Researcher: The target is the protein component of ribonuclease P from Actinomycetes. Where does our 85-residue minibinder sit on it?

Target sequence: MLAPSQRIGHSRDFTRAVRHGRRVRRGHLVAHIAPADEMTRCGFIVSKAVGNSVIRHRVTRRLRALCHDQYADLPPSSLVVLRALPSAGAASFDALRADLRQIAGTVRTR

Starting binder sequence: GPLTPEDKARIDKVVAEFYAFAAEYREKKKSASLAQKREWAAQVGKYLDFMGNFDLGDYRDVYAEMVDVWFEIKEEIEADEAALQ

The predicted pose of the binder on its target:
């Protein structure tokens, strides 16, 4: 899974990315991206709009796995907060994988 | 670090304020002016900034709700601004 150093550790960094970050929506996901000082760190927001606690836990686990698998493709030196849209609760793992791949492609070229 | 009892009391108060805010927002949003929506966004921004001072723990669900309301209002503002062009 993501190493502790690859995770956003402070809620102020979540808030900075959410309020002031670049917003990129693809499919079932929105990425909120802000500069980081050193390595890229990932965070996840999955609200009750996505589903019950079982569904939310599953979506969070899937997004963590996808960020781990695609870590090298994420923008460098960035906070990357992935916010699940309500439709993410019913989405397949492959659909979420494609969404993140599209986000990574978009943010790395710009 | 870990939340102290004092931190939890402060956070619980803000969470109660947020839920009262959210109920009012949902009741009034259909008739709200752009100026009102901007005031609402500023208020939710303050809730988010406040929460940023803490290791959230069990408050992560309500934080996610705050983020949802933040973007719901932001998108309404953006739509209103686009309609003025």

Modeller: It covers a site made of helices, strands and a short loop, using mainly its own second and third helices. All structures and outcomes here are computed predictions, with no experimental measurement behind them. Each round is compared with the parent sequence, meaning the best design so far.

Researcher: How does L56F/A64V/E78D fare?

Modeller: It ranks lower and is set aside. In helix 3, Ala64 rests against target Ser47, whereas Val64 only grazes that stretch. Loop residue Phe56 adds contact with target Phe14, and Asp78 keeps the salt bridge to target Arg23. Some hydrogen bonds to target Thr15 and a bridge to target Arg56 disappear, possibly outweighing the added packing.

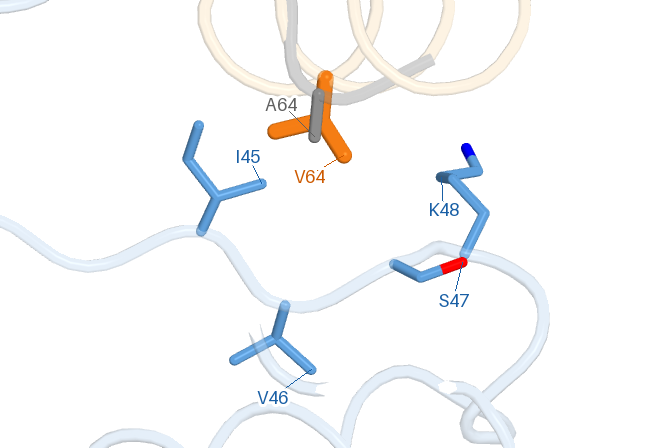
A64V beside target Ile45, Val46, Ser47 and Lys48, with the old side chain gray, the new one orange and target residues blue. Dashes in these pictures mark polar contacts in a single prediction; the description keeps to bonds found in a majority of the models.

Researcher: What about I11V/F71D/K74Q?

Modeller: This is predicted to be advantageous and becomes the parent sequence. Phe71, in helix 3, lies against target Val18, Arg23, His32 and Arg83; Asp71 instead forms salt bridges with those arginines. A carboxylate plausibly suits this positive patch better than an aromatic ring. Binder Val11 is off the interface and Gln74 only brushes target Arg23, but the round cannot separate their contributions.

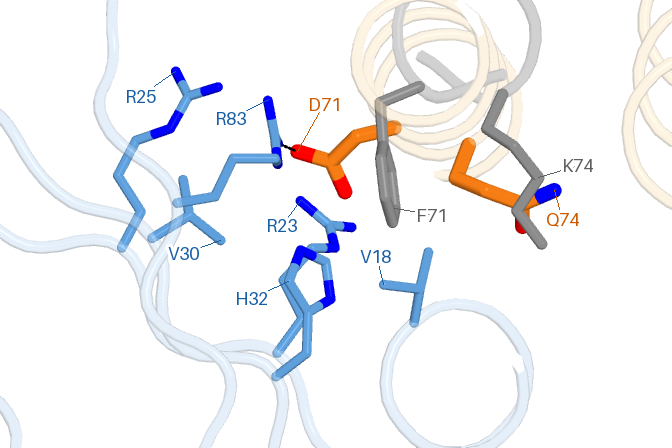
F71D/K74Q with target Val18, Arg23, His32 and Arg83.

Researcher: And D55N/A64S/V67A on that new parent?

Modeller: It ranks far lower. Val67, in helix 3, touches target Val18, Ile45 and Arg83, while the smaller alanine reaches only Ile45. Binder Asp71 also loses its bridge to target Arg23. Asn55 and Ser64 keep their predecessors' contacts, so lost packing at position 67 is a likely contributor.

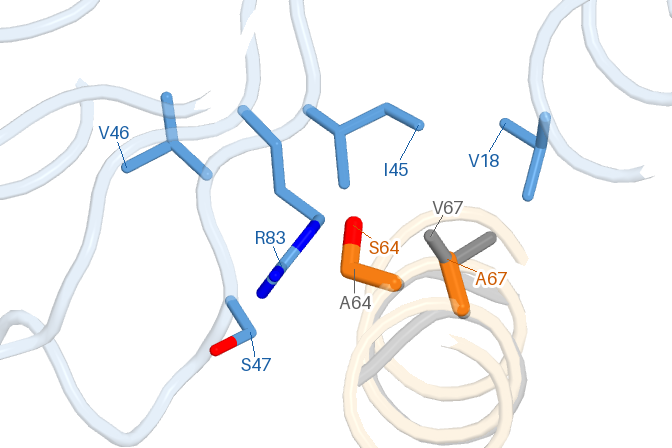
V67A/A64S near target Val18, Ile45, Ser47 and Arg83.

Researcher: What happens with Y59D/W70Y/Q74L?

Modeller: The set is predicted to be tolerated, with no gain, so the parent stays. Like Trp70, Tyr70 lies against target Val18 and Arg19, though its hydrogen bond goes to Arg19 instead of the Val18 backbone. Another aromatic ring apparently serves here. Binder position 59 has no lasting contact, and 74 remains marginal.

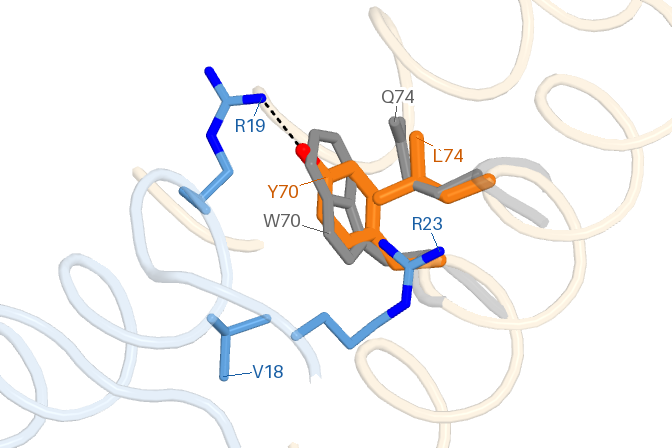
W70Y/Q74L alongside target Val18, Arg19 and Arg23.

Researcher: How does L56H/Y63R/E75D compare?

Modeller: It ranks about level and is not kept. In helix 3, Arg63 retains the tyrosine's packing against target Phe14 but hydrogen-bonds to target Ser11 instead of Thr15. His56 loses touch with that serine, while binder Asp55 gains hydrogen bonds to it. Asp75 bridges to target Arg23 but no longer Arg25. Gains and losses may cancel.

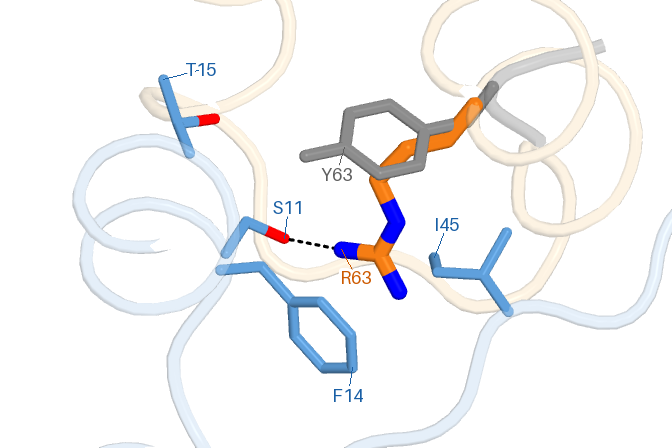
Y63R with target Ser11, Phe14, Thr15 and Ile45.

Researcher: What does D61W/Y63P/D71G do?

Modeller: It is predicted to be severely damaging, and the binder shifts on the target. Trp61 loses the aspartate's bridge to target Lys48, Pro63 abandons target Phe14 and Thr15, and Gly71 cannot pair with the target arginines. Proline and glycine may also destabilize helix 3, which carries all these replacements.

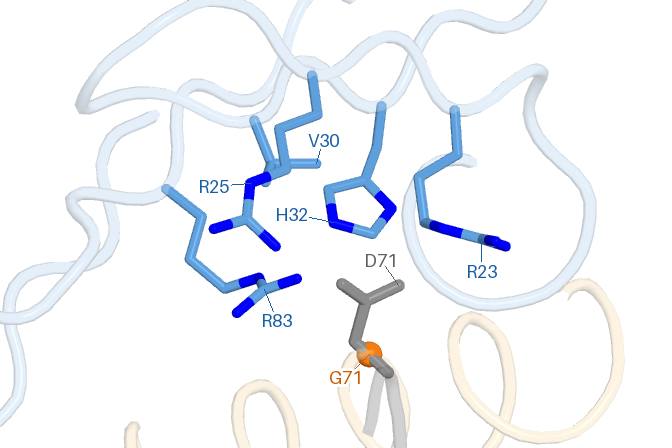
D71G facing target Arg23, His32 and Arg83.

Researcher: And G45Q/L56S/Y63V?

Modeller: That design is far inferior by the score. In the parent, Gly45 skims target Arg19, Leu56 touches target Ser11, and Tyr63 engages target Phe14 and Thr15. The variant cannot be placed reliably on the target, so its contacts offer no explanation.

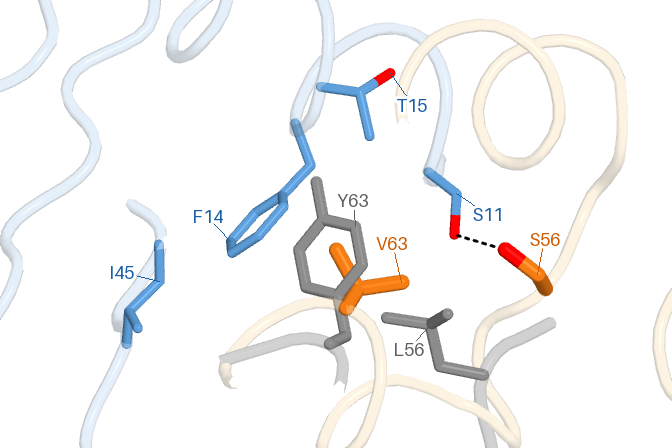
Y63V/L56S with target Ser11, Phe14, Thr15 and Ile45.

Researcher: What about K8R alone?

Modeller: The ranking hardly moves, and the parent stands. This helix 1 position keeps its positive charge, and neither side chain makes lasting contact with the target.

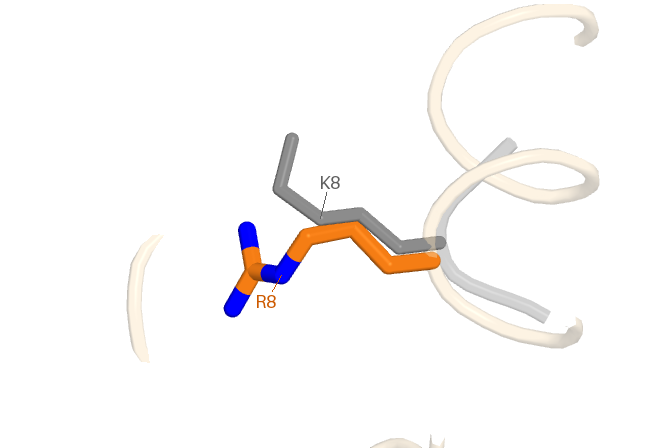
K8R, with no target residue near enough to draw.

Researcher: How does G45F come out?

Modeller: It ranks much lower. Where the helix 2 glycine scarcely meets target Arg19, phenylalanine presses against both it and Thr15. Binder Leu48 and Asp49, however, lose their packing against that arginine, and the Asp49 salt bridge goes too. The ring seems to displace more useful interactions than it supplies.

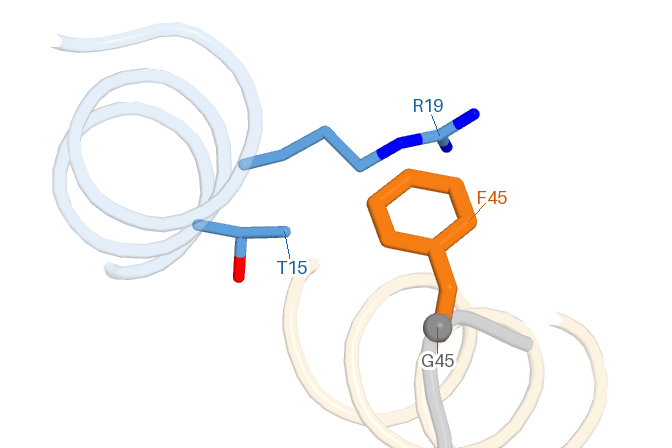
G45F next to target Thr15 and Arg19.

Researcher: And E75D by itself?

Modeller: It ranks higher and is carried forward. The shorter acid in helix 3 keeps the bridge to target Arg23 and gives up Arg25. Meanwhile, binder Asp71 gains a hydrogen bond to target His32, Tyr63 reaches target Ile45, and the Gly52 backbone bonds to target Ser11. The benefit may come from a better overall fit. It also suggests that the accompanying replacements in L56H/Y63R/E75D carry a cost.

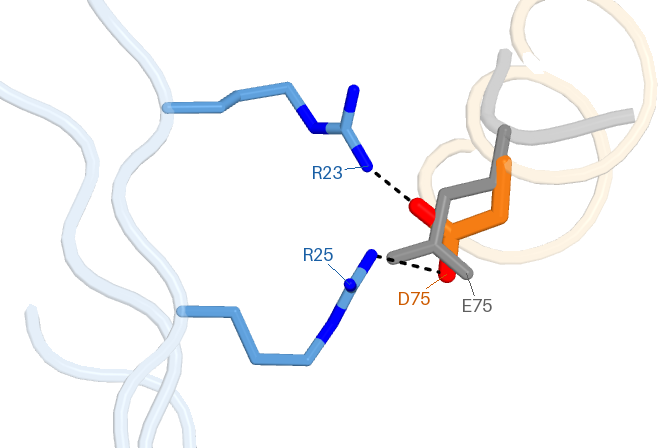
E75D beside target Arg23 and Arg25.

Researcher: From there, what does L48H/D49E/F54Y give?

Modeller: It is predicted to be strongly damaging. In helix 2, His48 and Glu49 preserve the contacts with target Thr15 and Arg19, and the histidine adds target Val18. Loop residue Tyr54 keeps the backbone hydrogen bond to target Ser11. These contacts do not account for the drop.

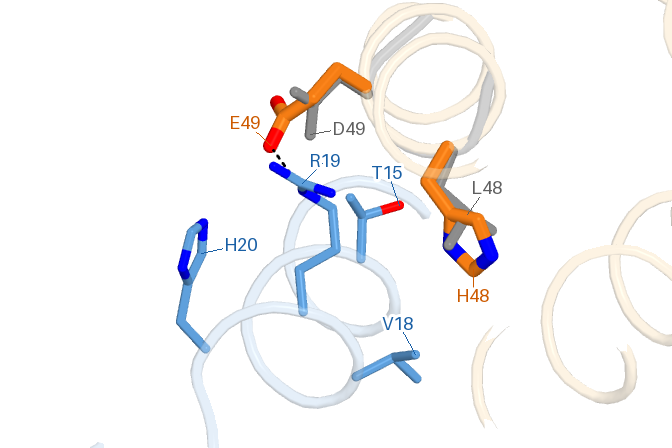
L48H/D49E near target Thr15, Val18, Arg19 and His20.

Researcher: How about W70Y/D71Y/D75E?

Modeller: This round ranks far below the parent. Tyr71 packs broadly and bonds to the backbone of target Val18, but forfeits the bridges to target Arg23 and Arg83. Tyr70 retains only target Arg19, and Glu75 loses steady contact. Since W70Y is tolerated in another combination, lost charge pairing is the likelier cause.

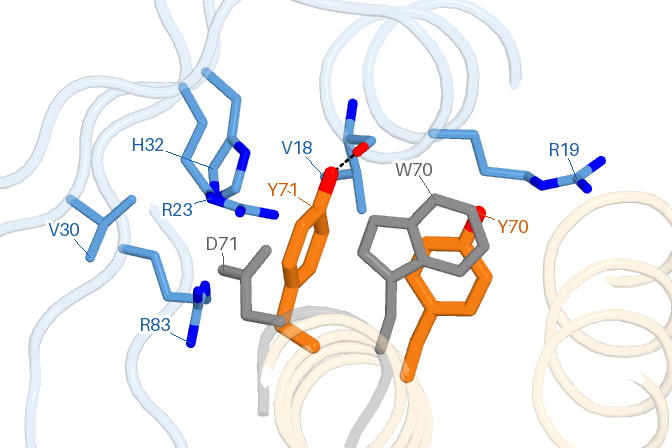
D71Y/W70Y with target Val18, Arg19, Arg23, His32 and Arg83.

Researcher: How does D7E compare with the parent?

Modeller: It ranks about the same and is not carried forward. The replacement lengthens an acidic side chain in helix 1 without altering its charge. Neither aspartate nor glutamate stays in touch with the target, which probably explains why so little changes.

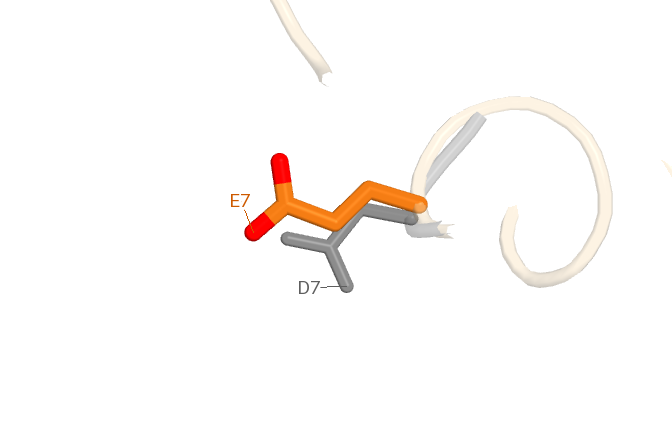
D7E, with no target residue close enough to show.

Researcher: What is the effect of D71T?

Modeller: By the score, it is inferior. Threonine still touches target Arg83 but lacks the aspartate's salt bridges and its hydrogen bond to target His32. Binder Tyr63, Val67 and Trp70 lose contacts as well. This round isolates position 71 and supports the inference that its negative charge matters.

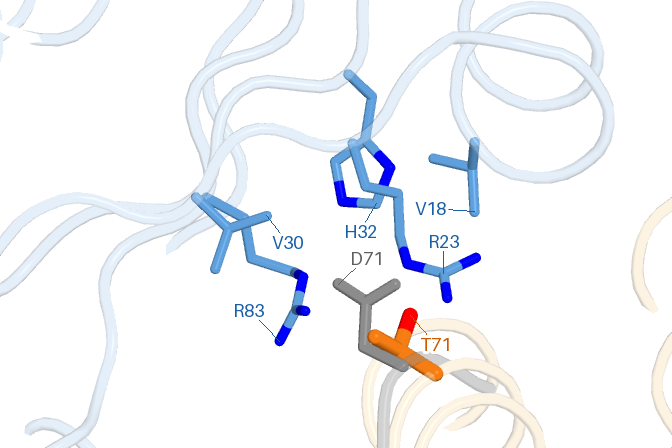
D71T among target Val18, Arg23, His32 and Arg83.

Researcher: And L48I?

Modeller: It is predicted to be tolerated, without displacing the parent. Isoleucine keeps the backbone hydrogen bond to target Thr15 and the packing against target Arg19, as suits a similar hydrophobic residue. It adds packing against Thr15, while binder Tyr63 loses target Ile45.

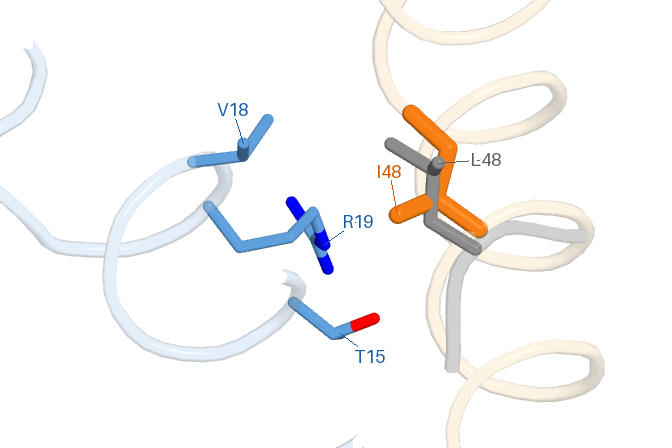
L48I beside target Thr15, Val18 and Arg19.

Researcher: Where does M51A/F54L/D71N rank?

Modeller: Far lower. Asn71 resembles aspartate in shape but is neutral, so the salt bridges to target Arg23 and Arg83 become hydrogen bonds. Ala51, in helix 2, loses its backbone bond to target Ser11, whereas Leu54 keeps its own. That fits a preference for charge at 71, though the other replacements may share the blame.

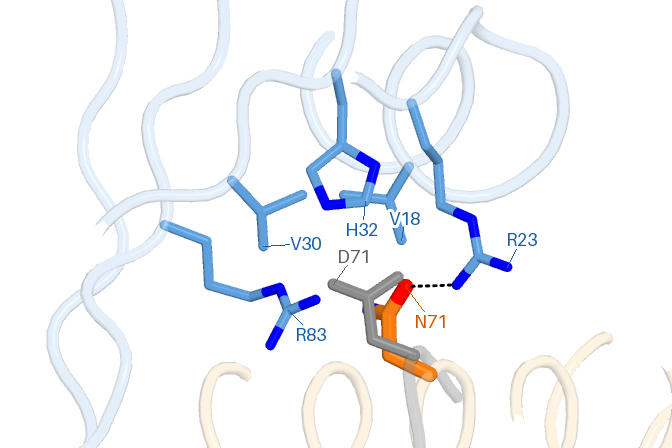
D71N facing target Arg23, His32 and Arg83.

Researcher: What comes of D49E/N53V/Y63E?

Modeller: It is predicted to be very damaging. Tyr63 packs against target Phe14 and Ile45 and hydrogen-bonds to Thr15; glutamate merely grazes that threonine and probably suits the hydrophobic neighbours poorly. Other losses may contribute: Glu49 keeps the bridge to target Arg19 without the packing, and Val53 loses a faint contact with target Ser11.

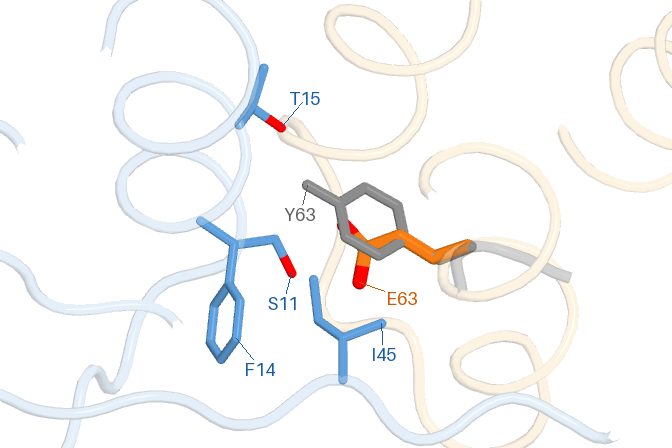
Y63E with target Ser11, Phe14, Thr15 and Ile45.

Researcher: How does A64P/D68N/Q74R fare?

Modeller: It is much inferior by the score. Asn68 still bonds to target Ser47 but trades the salt bridge with target Arg83 for a hydrogen bond. Arg74 puts positive charge near target Arg23, where glutamine is neutral. Pro64 adds contact with target Ile45 yet may distort helix 3. Any of these could contribute.

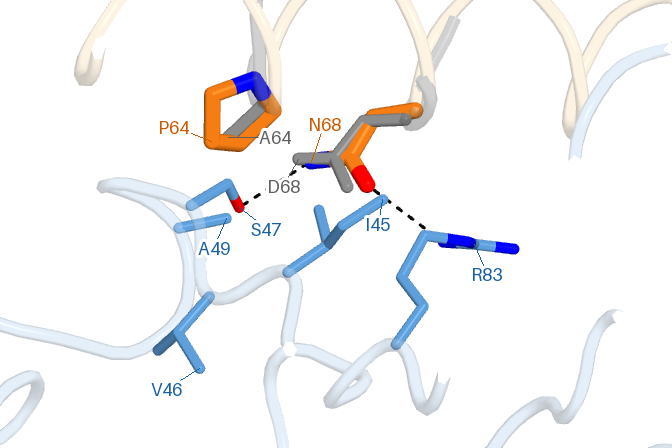
D68N/A64P near target Ile45, Ser47 and Arg83.

Researcher: Which design is best overall?

Modeller: The one carrying I11V/F71D/K74Q/E75D, which ranks far higher than the start and has a confidently predicted interface.

Its sequence is: GPLTPEDKARVDKVVAEFYAFAAEYREKKKSASLAQKREWAAQVGKYLDFMGNFDLGDYRDVYAEMVDVWDEIQDEIEADEAALQ

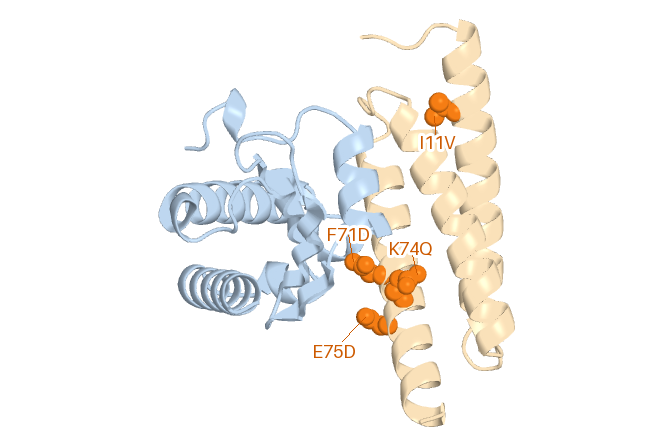
The whole final complex, with the target pale blue, the binder pale orange and side chains that differ from the start as orange spheres.

Researcher: So what does this target want from a binder?

Modeller: The predictions favor acids along helix 3, facing the target's positive residues. The best evidence is for Asp71, pairing with target Arg23 and Arg83, and for aspartate over glutamate at 75. Binder Asp61, Asp68 and Glu78 also bridge to target Lys48, Arg83 and Arg23, respectively.

Beside those charges, they favor hydrophobic packing: Tyr63 against target Phe14 and Ile45, Val67 against target Val18 and Ile45, and an aromatic residue at 70 against target Val18 and Arg19, although that evidence comes from combined replacements. In helix 2, leucine or isoleucine at 48 and Asp49 hold target Arg19, while the binder backbone at 51, 52 and 54 bonds to target Ser11.

They argue against a bulky ring at binder position 45 and a neutral residue at 71. More tentatively, they disfavor shrinking Val67, putting proline in helix 3, or placing positive charge near target Arg23.